# Mutating a nanobody against a DUF6455 domain-containing protein

The target is a DUF6455 domain-containing protein from Hyphomicrobiales.

Target sequence: MFSIRNLFDHSGNQLLFQAMLDKLGLRQAILTRHNSGTVMRRAEERCAECGREESCRIWLDEMDEPIEAPRFCRNHDLFERLKHDIEAEELLQTAR

Starting nanobody, numbered sequentially along the chain: EVQLQASGGGLVQAGGSLRLSCAASGSRVLILESAWYRQSPGKERELVAKSDGRTTTYADSVKGRFTISNDAAKNTVDLQMNSLKPEDTAVYYCNAEIYDMRRPSEGSYDVWGQGTQVTVSS

Modelled complex:
Amino acid sequence: MFSIRNLFDHSGNQLLFQAMLDKLGLRQAILTRHNSGTVMRRAEERCAECGREESCRIWLDEMDEPIEAPRFCRNHDLFERLKHDIEAEELLQTAR
Amino acid sequence: EVQLQASGGGLVQAGGSLRLSCAASGSRVLILESAWYRQSPGKERELVAKSDGRTTTYADSVKGRFTISNDAAKNTVDLQMNSLKPEDTAVYYCNAEIYDMRRPSEGSYDVWGQGTQVTVSS
């Protein structure tokens, strides 16, 4: 039996996604992408379908200045791509 | 190098209850997925209960009688067994997908605990 709450309960996972962006320092990188709206929506959808919310919350609470999202995170590849985007933009700025 | 320690087995009369517990060793360890299996003499090991963090799955023979649960703060996975029957007699094994936060680049891996005997007398 489907619960209306279960169909629309994405708020907790959206907070975890935002916390991960902040923890990794990637919020500006994702917001400045040309297709940021689509990237953001797909990333939030992965978190909404993730069953590992409690493990994610503990990881966010326990890790101090991590350089990489945990490999069990469904957005791990996205976060690594965003890190590369930041590095590429910094290189272009120094060439200017 | 994370180890799982299963406990809580023993002898119980039919209709009774037992609670099995499976604890992961070490600090800063996450249990991502977990399961309980059992093996009766002369039979192959079978899945009893599984949790992947979102859903739980039970063998038909135990559904409604057994409950798998996690305690993330204690890094334990428990199996509450109610209304026990003699056919539940078996060695019970816990299995879990483990993530060690101290070794983030290694990803997660599966670990088995040692068995704990459950014997249900009629």

All structures here are computed models, so every effect on binding is a prediction, not a measurement.

## Trial 1: G53->D and Y99->L

This variant is expected to be a weaker binder than the starting design, which remains the current lead. In the nanobody's CDR2, G53 only grazes target G51, whereas D53 hydrogen-bonds to target E54 and S55. In CDR3, Y99 rests against target P70 and F72, but leucine reaches only F72. Nanobody L30 also loses F72, so the new hydrogen bonds may not repay the lost nonpolar contact.

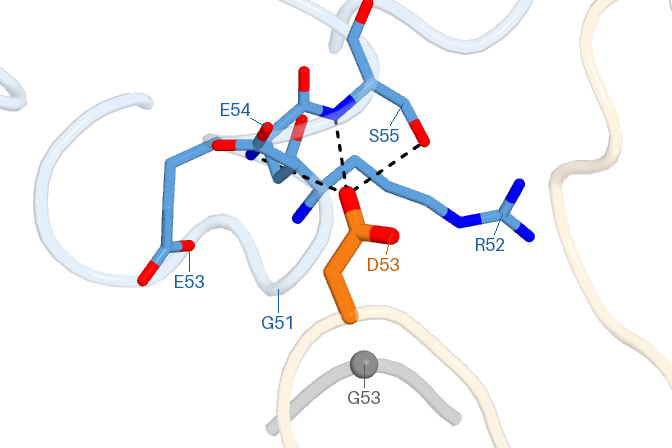
G53->D beside target G51 through S55, with the old side chain gray, the new one orange and target residues blue. Only one of the repeated predictions is pictured each time, with dashes for its possible hydrogen bonds; some don't hold up in repeat predictions, and the text doesn't count them.

## Trial 2: D52->N and S105->W

Together these mutations are expected to make a stronger binder, and both enter the current lead. Position 52 in CDR2 sheds a negative charge and stays at the fringe, brushing target G51 and now R52. In CDR3, tryptophan merely skims target R71, as serine did. Nanobody R54 gains contact with target G51, but these small shifts do not clearly explain the result.

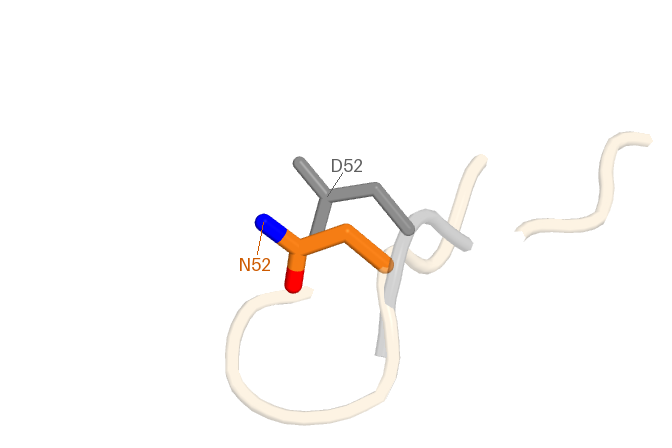
D52->N, with no target residue near enough to be drawn.

## Trial 3: E33->F and Y99->E

The expected result is a much weaker binder, and the pair is discarded. The model cannot place this variant reliably. E33 in CDR1 forms a salt bridge with target R52, which phenylalanine cannot make, while E99 would bring a charge to the nonpolar target P70 and F72. Either mismatch could be responsible.

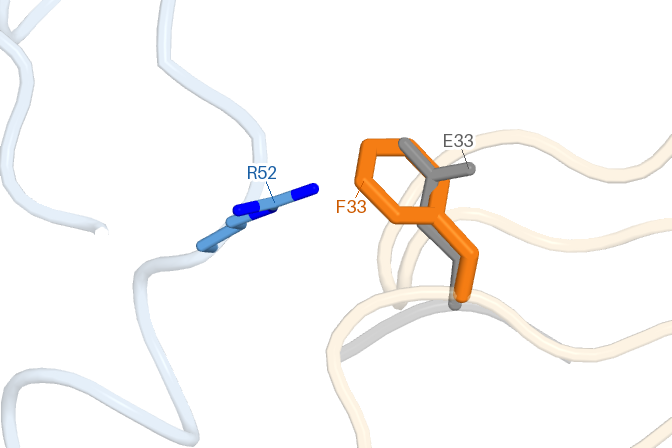
E33->F near target R52, with the variant overlaid on the earlier design's pose.

## Trial 4: L30->Y and R54->M

This pair is also expected to give a far weaker binder, leaving the current lead unchanged. No dependable binding arrangement emerges. L30 in CDR1 lies against target S55, I58 and F72, where tyrosine may be too bulky. In CDR2, methionine lacks the charged group with which R54 pairs with target E53 and hydrogen-bonds to the target's A48 backbone.

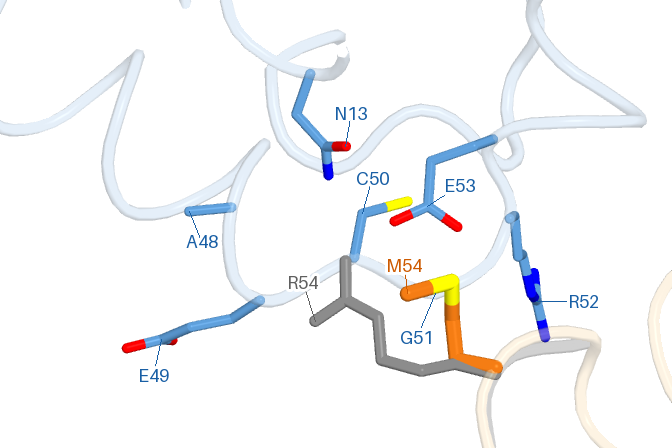
R54->M near target A48, G51 and E53, superimposed on the earlier pose.

## Trial 5: L32->T and G53->R

A much weaker binder is expected, so neither mutation is kept. The variant's position on the target is uncertain. L32 in CDR1 sits against target R52 and F72, and the shorter, more polar threonine would probably cover them less well. Arginine at 53 adds bulk and positive charge in the neighborhood of target R52.

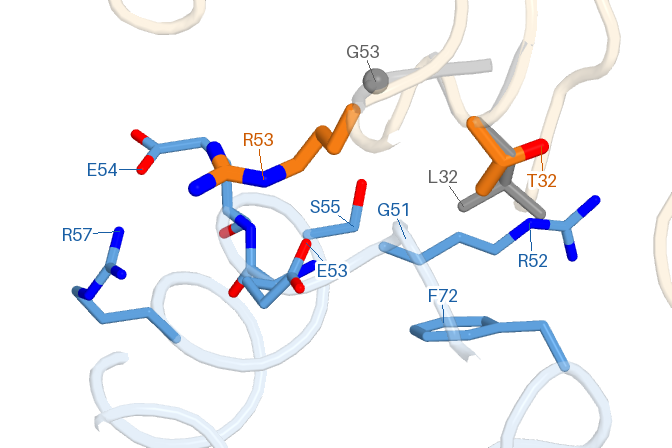
L32->T and G53->R near target G51, R52 and F72, overlaid on the earlier pose.

## Trial 6: L30->M, L32->G and G53->S

The triple mutant is expected to be a far weaker binder and is set aside. It has no trustworthy docked structure. Glycine at 32 removes the side chain that meets target R52 and F72, a plausible cause. However, the more flexible M30 and the added side chain at 53 could contribute.

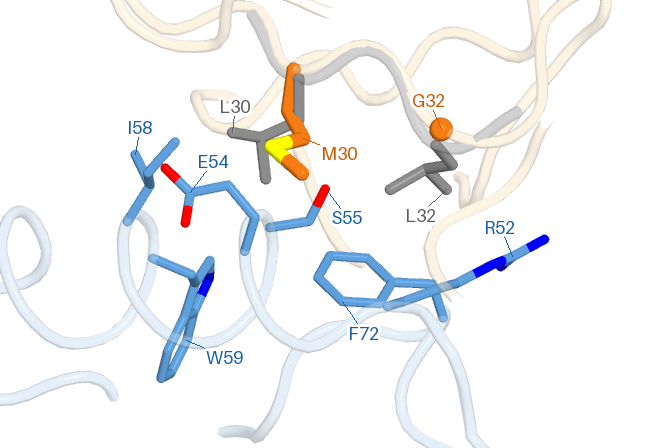
L30->M and L32->G near target R52, I58 and F72, laid over the earlier pose.

## Trial 7: L32->F, G53->N and G107->S

These mutations are expected to yield a much weaker binder, and the current lead stands. F32 keeps leucine's contacts with target R52 and F72 and adds S55. N53 hydrogen-bonds to the target's G51 backbone, while position 107 in CDR3 still just grazes target R71. Nanobody Y99 and P104 gain hydrogen bonds to that arginine's backbone.

However, the salt bridge from nanobody E33 to target R52 disappears. The larger ring next door may disturb it, and that loss may outweigh the added contacts.

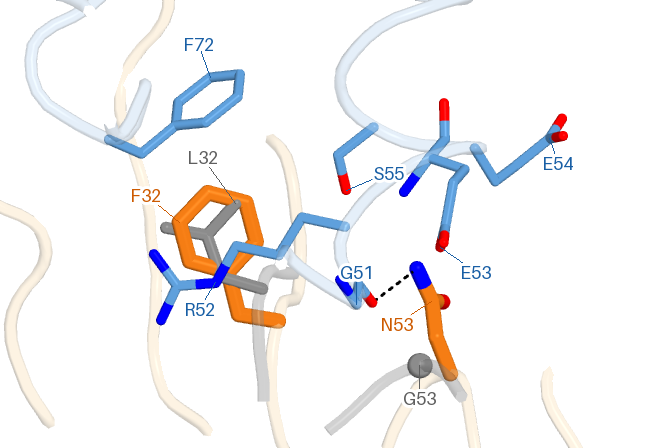
L32->F and G53->N beside target G51, R52, S55 and F72.

## Trial 8: S34->A, R54->G and M101->L

The variant is expected to be a far weaker binder and is dropped. Position 34 in CDR1 has no consistent target contact either way. Glycine at 54 gives up the links to target A48 and E53. In CDR3, M101 spans target W59, E62 and M63, but leucine misses M63. Contact thins at two places, and their effects cannot be separated.

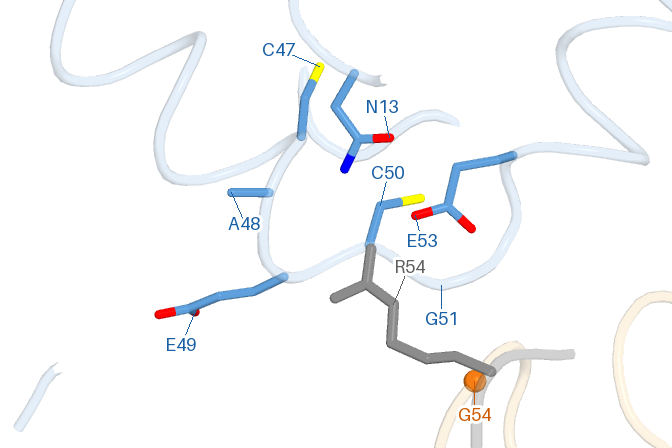
R54->G near target A48, G51 and E53.

## Trial 9: Y99->I, P104->T and G107->F

These three CDR3 mutations are expected to produce a much weaker binder, and none is retained. The model finds no convincing placement. Isoleucine lacks the flat ring that Y99 lays against target P70 and F72. P104 and G107 hardly reach target R71, but replacing proline and glycine could reshape the loop.

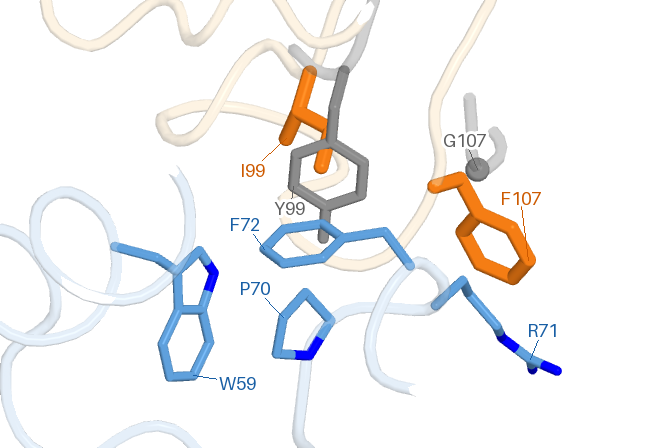
Y99->I and G107->F near target W59, P70, R71 and F72.

## Trial 10: I31->Y, L32->T and N52->D

Here the expectation is a far weaker binder, so the current lead holds. The complex is too uncertain to interpret. I31 in CDR1 only brushes target S55, and D52 restores the starting residue. Threonine again replaces the leucine against target R52 and F72, as in trial 5, which makes it a suspect without isolating it.

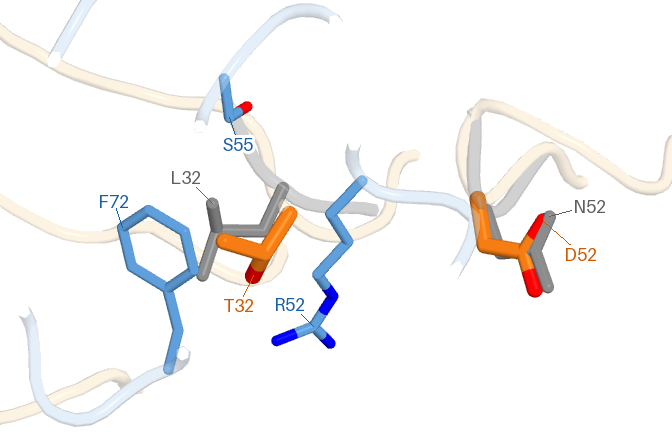
L32->T and N52->D, with target R52, S55 and F72, overlaid on the earlier pose.

## Trial 11: L32->Y, G53->V and Y99->W

This combination is expected to be a much weaker binder and goes no further. No reliable binding mode is found. Nanobody L32 and Y99 both touch target F72, so enlarging both may crowd it. Valine also puts a branched side chain where G53 has none.

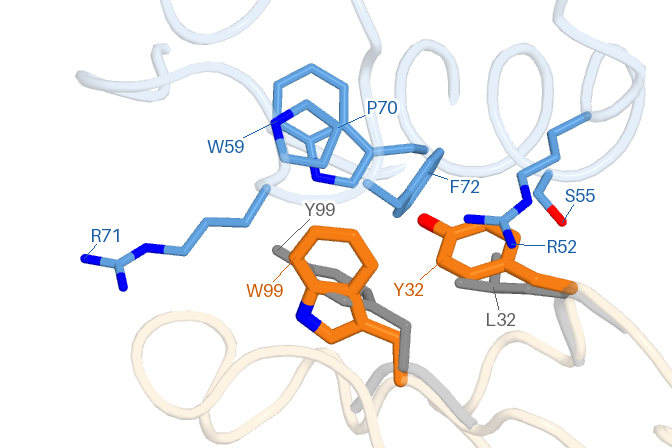
L32->Y and Y99->W around target R52, P70 and F72, superimposed on the earlier pose.

## Trial 12: L30->I, M101->F and G107->N

The variant is expected to be a stronger binder and becomes the current lead, with all three mutations. I30 keeps target S55 and I58 but trades F72 for W59. F101 covers target W59, E62 and M63, as methionine did, with a broader, more rigid surface. N107 stays marginal, near target R71.

Nanobody Y99 gains a hydrogen bond to target W59. In the framework, A72 now touches target E54, although neighboring D71 brings a like charge close to it. A snugger fit around target W59 is a plausible explanation, but no single mutation can be credited.

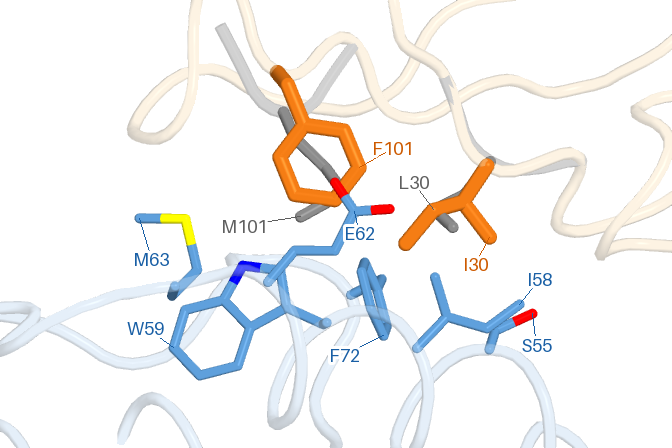
L30->I and M101->F around target I58, W59, E62 and M63.

## Trial 13: R28->Q, I30->L and Y99->F

A weaker binder is expected, and the current lead is retained. In CDR1, glutamine loses the salt bridge from R28 to target E62. L30 shifts back from target W59 to F72. F99 preserves the ring contacts but has no hydroxyl to hydrogen-bond to target W59. Nanobody W105 also loses contacts that it makes in the current lead, with target M63 and P66. These losses seem to outweigh relief of the repulsion at target E54.

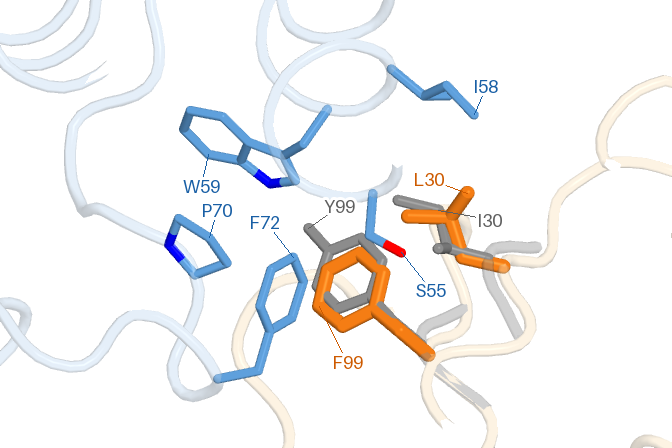
Y99->F and I30->L beside target I58, W59, P70 and F72.

## Trial 14: N52->Q and R54->N

This variant is expected to bind about as well as the current lead, and it is not adopted. Q52 makes no lasting target contact. N54 only skims target G51 and E53, giving up the salt bridge and the hydrogen bond to target A48. Those links therefore look dispensable here, which cautions against blaming position 54 alone for trials 4 and 8.

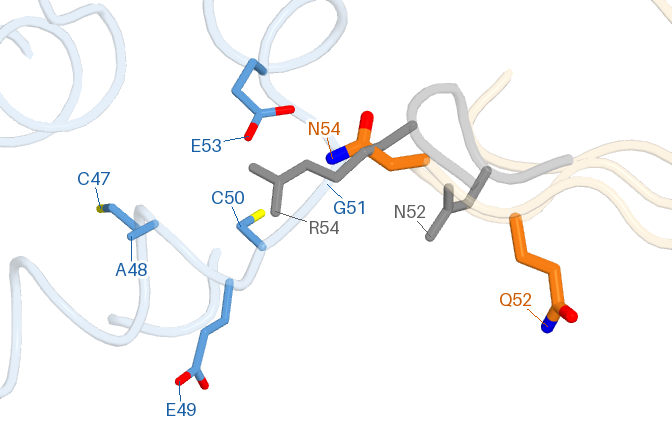
R54->N and N52->Q, with target A48, G51 and E53.

## Trial 15: F101->Y and E106->D

Small as they are, these mutations are expected to make a far weaker binder, and both are dropped. The model cannot settle on a placement. Tyrosine adds a hydroxyl to the ring lying on target W59, E62 and M63, perhaps where there is no room or partner for it. E106 in CDR3 scarcely contacts target R71, though shortening it might affect the loop.

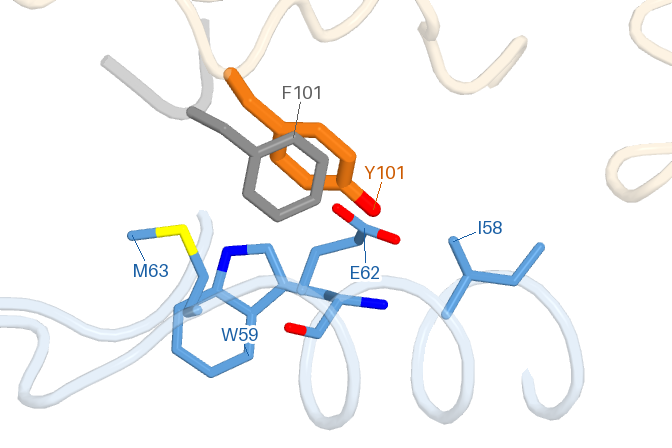
F101->Y beside target I58, W59, E62 and M63.

## Trial 16: P104->L and N107->E

The pair is expected to give a weaker binder, so the current lead stays. Both positions engage more closely: L104 rests on target M63, and E107 forms a salt bridge with target R71. Yet nanobody W105 loses target M63 and P66. Leucine may displace the tryptophan, or the loop may change shape without its proline.

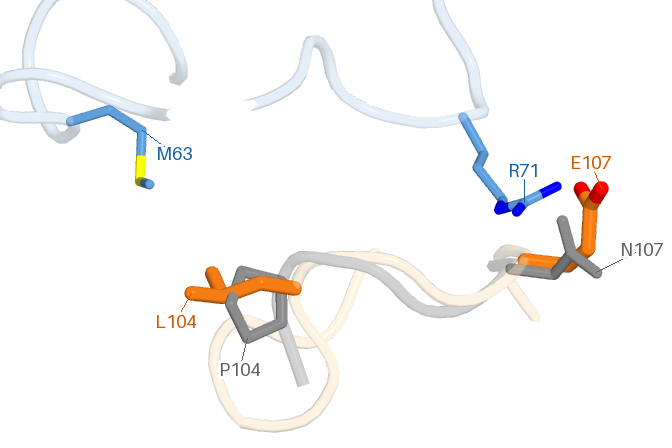
N107->E and P104->L near target R71 and M63.

## Trial 17: I30->T, Y99->D and N107->G

This variant is expected to be a much weaker binder and is not carried forward. Its docking is unresolved. I30 and Y99 both contact target W59, and threonine and aspartate would replace much of their nonpolar surface with polar or charged groups. G107 restores the starting residue at a peripheral position.

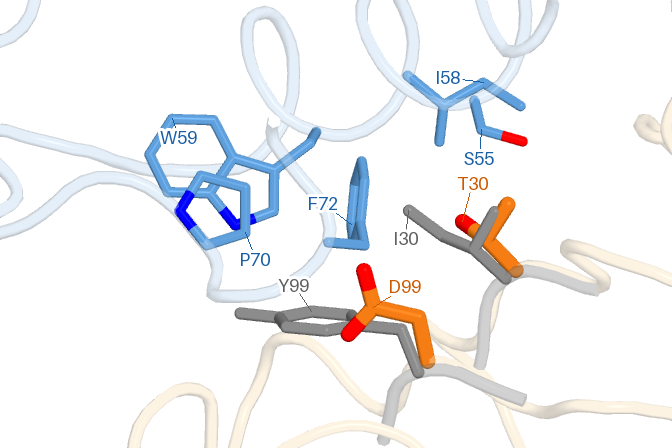
Y99->D and I30->T near target I58, W59 and F72, laid over the earlier pose.

## Trial 18: N52->T, Y99->M and N107->Q

A far weaker binder is expected, and the current lead is unchanged. The model offers no credible arrangement. Methionine supplies neither the ring nor the hydroxyl that Y99 presents to target W59, P70 and F72. That seems the likeliest cause, since N52 and N107 make only glancing contacts.

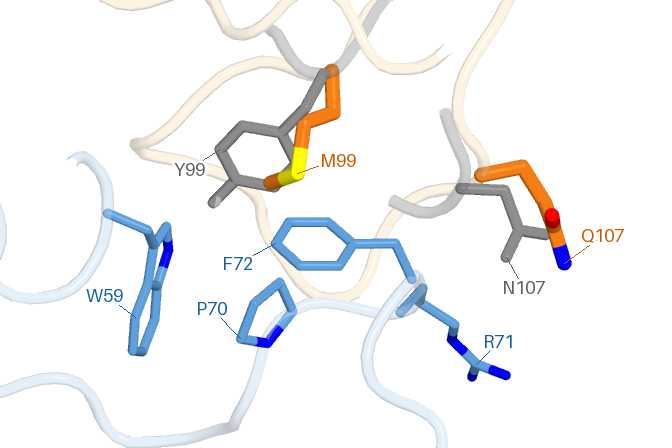
Y99->M and N107->Q near target W59, P70, R71 and F72.

## What this target wants from a binder

The best design comes from trial 12 and carries L30->I, D52->N, M101->F, S105->W and G107->N. It is expected to be a stronger binder than the start, with moderate confidence in its modeled interface.

Final sequence: EVQLQASGGGLVQAGGSLRLSCAASGSRVIILESAWYRQSPGKERELVAKSNGRTTTYADSVKGRFTISNDAAKNTVDLQMNSLKPEDTAVYYCNAEIYDFRRPWENSYDVWGQGTQVTVSS

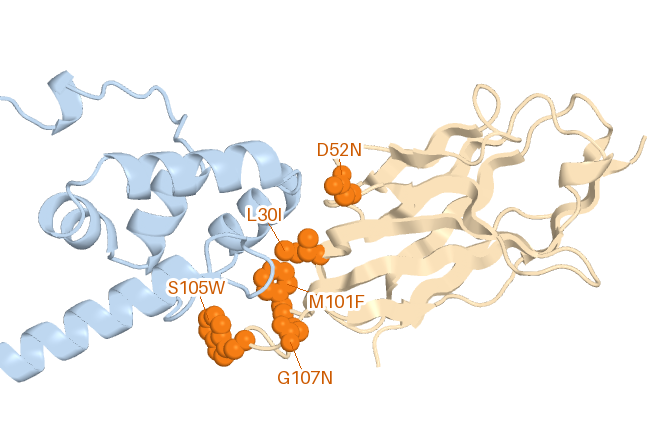
The final complex, with the target pale blue, the nanobody pale orange and side chains that differ from the start as orange spheres.

The predictions favor close nonpolar packing around target W59 and F72. On the nanobody, that means a medium aliphatic residue at 30, leucine at 32, tyrosine with its ring and hydroxyl at 99, and phenylalanine at 101. W105 extends the interface over target M63, P66, I67 and E68, with a backbone hydrogen bond involving target R71.

They also favor complementary charges: nanobody E33 and E97 against target R52, and nanobody R28 against target E62. Nanobody R54 pairs with target E53 but appears more replaceable.

Every variant that replaces nanobody L32, G53 or Y99 is predicted to bind more weakly, though each carries other mutations too. The models thus argue against crowding target F72, putting acidic residues at nanobody position 99, or adding peripheral contacts at the expense of those made by nanobody E33 and W105.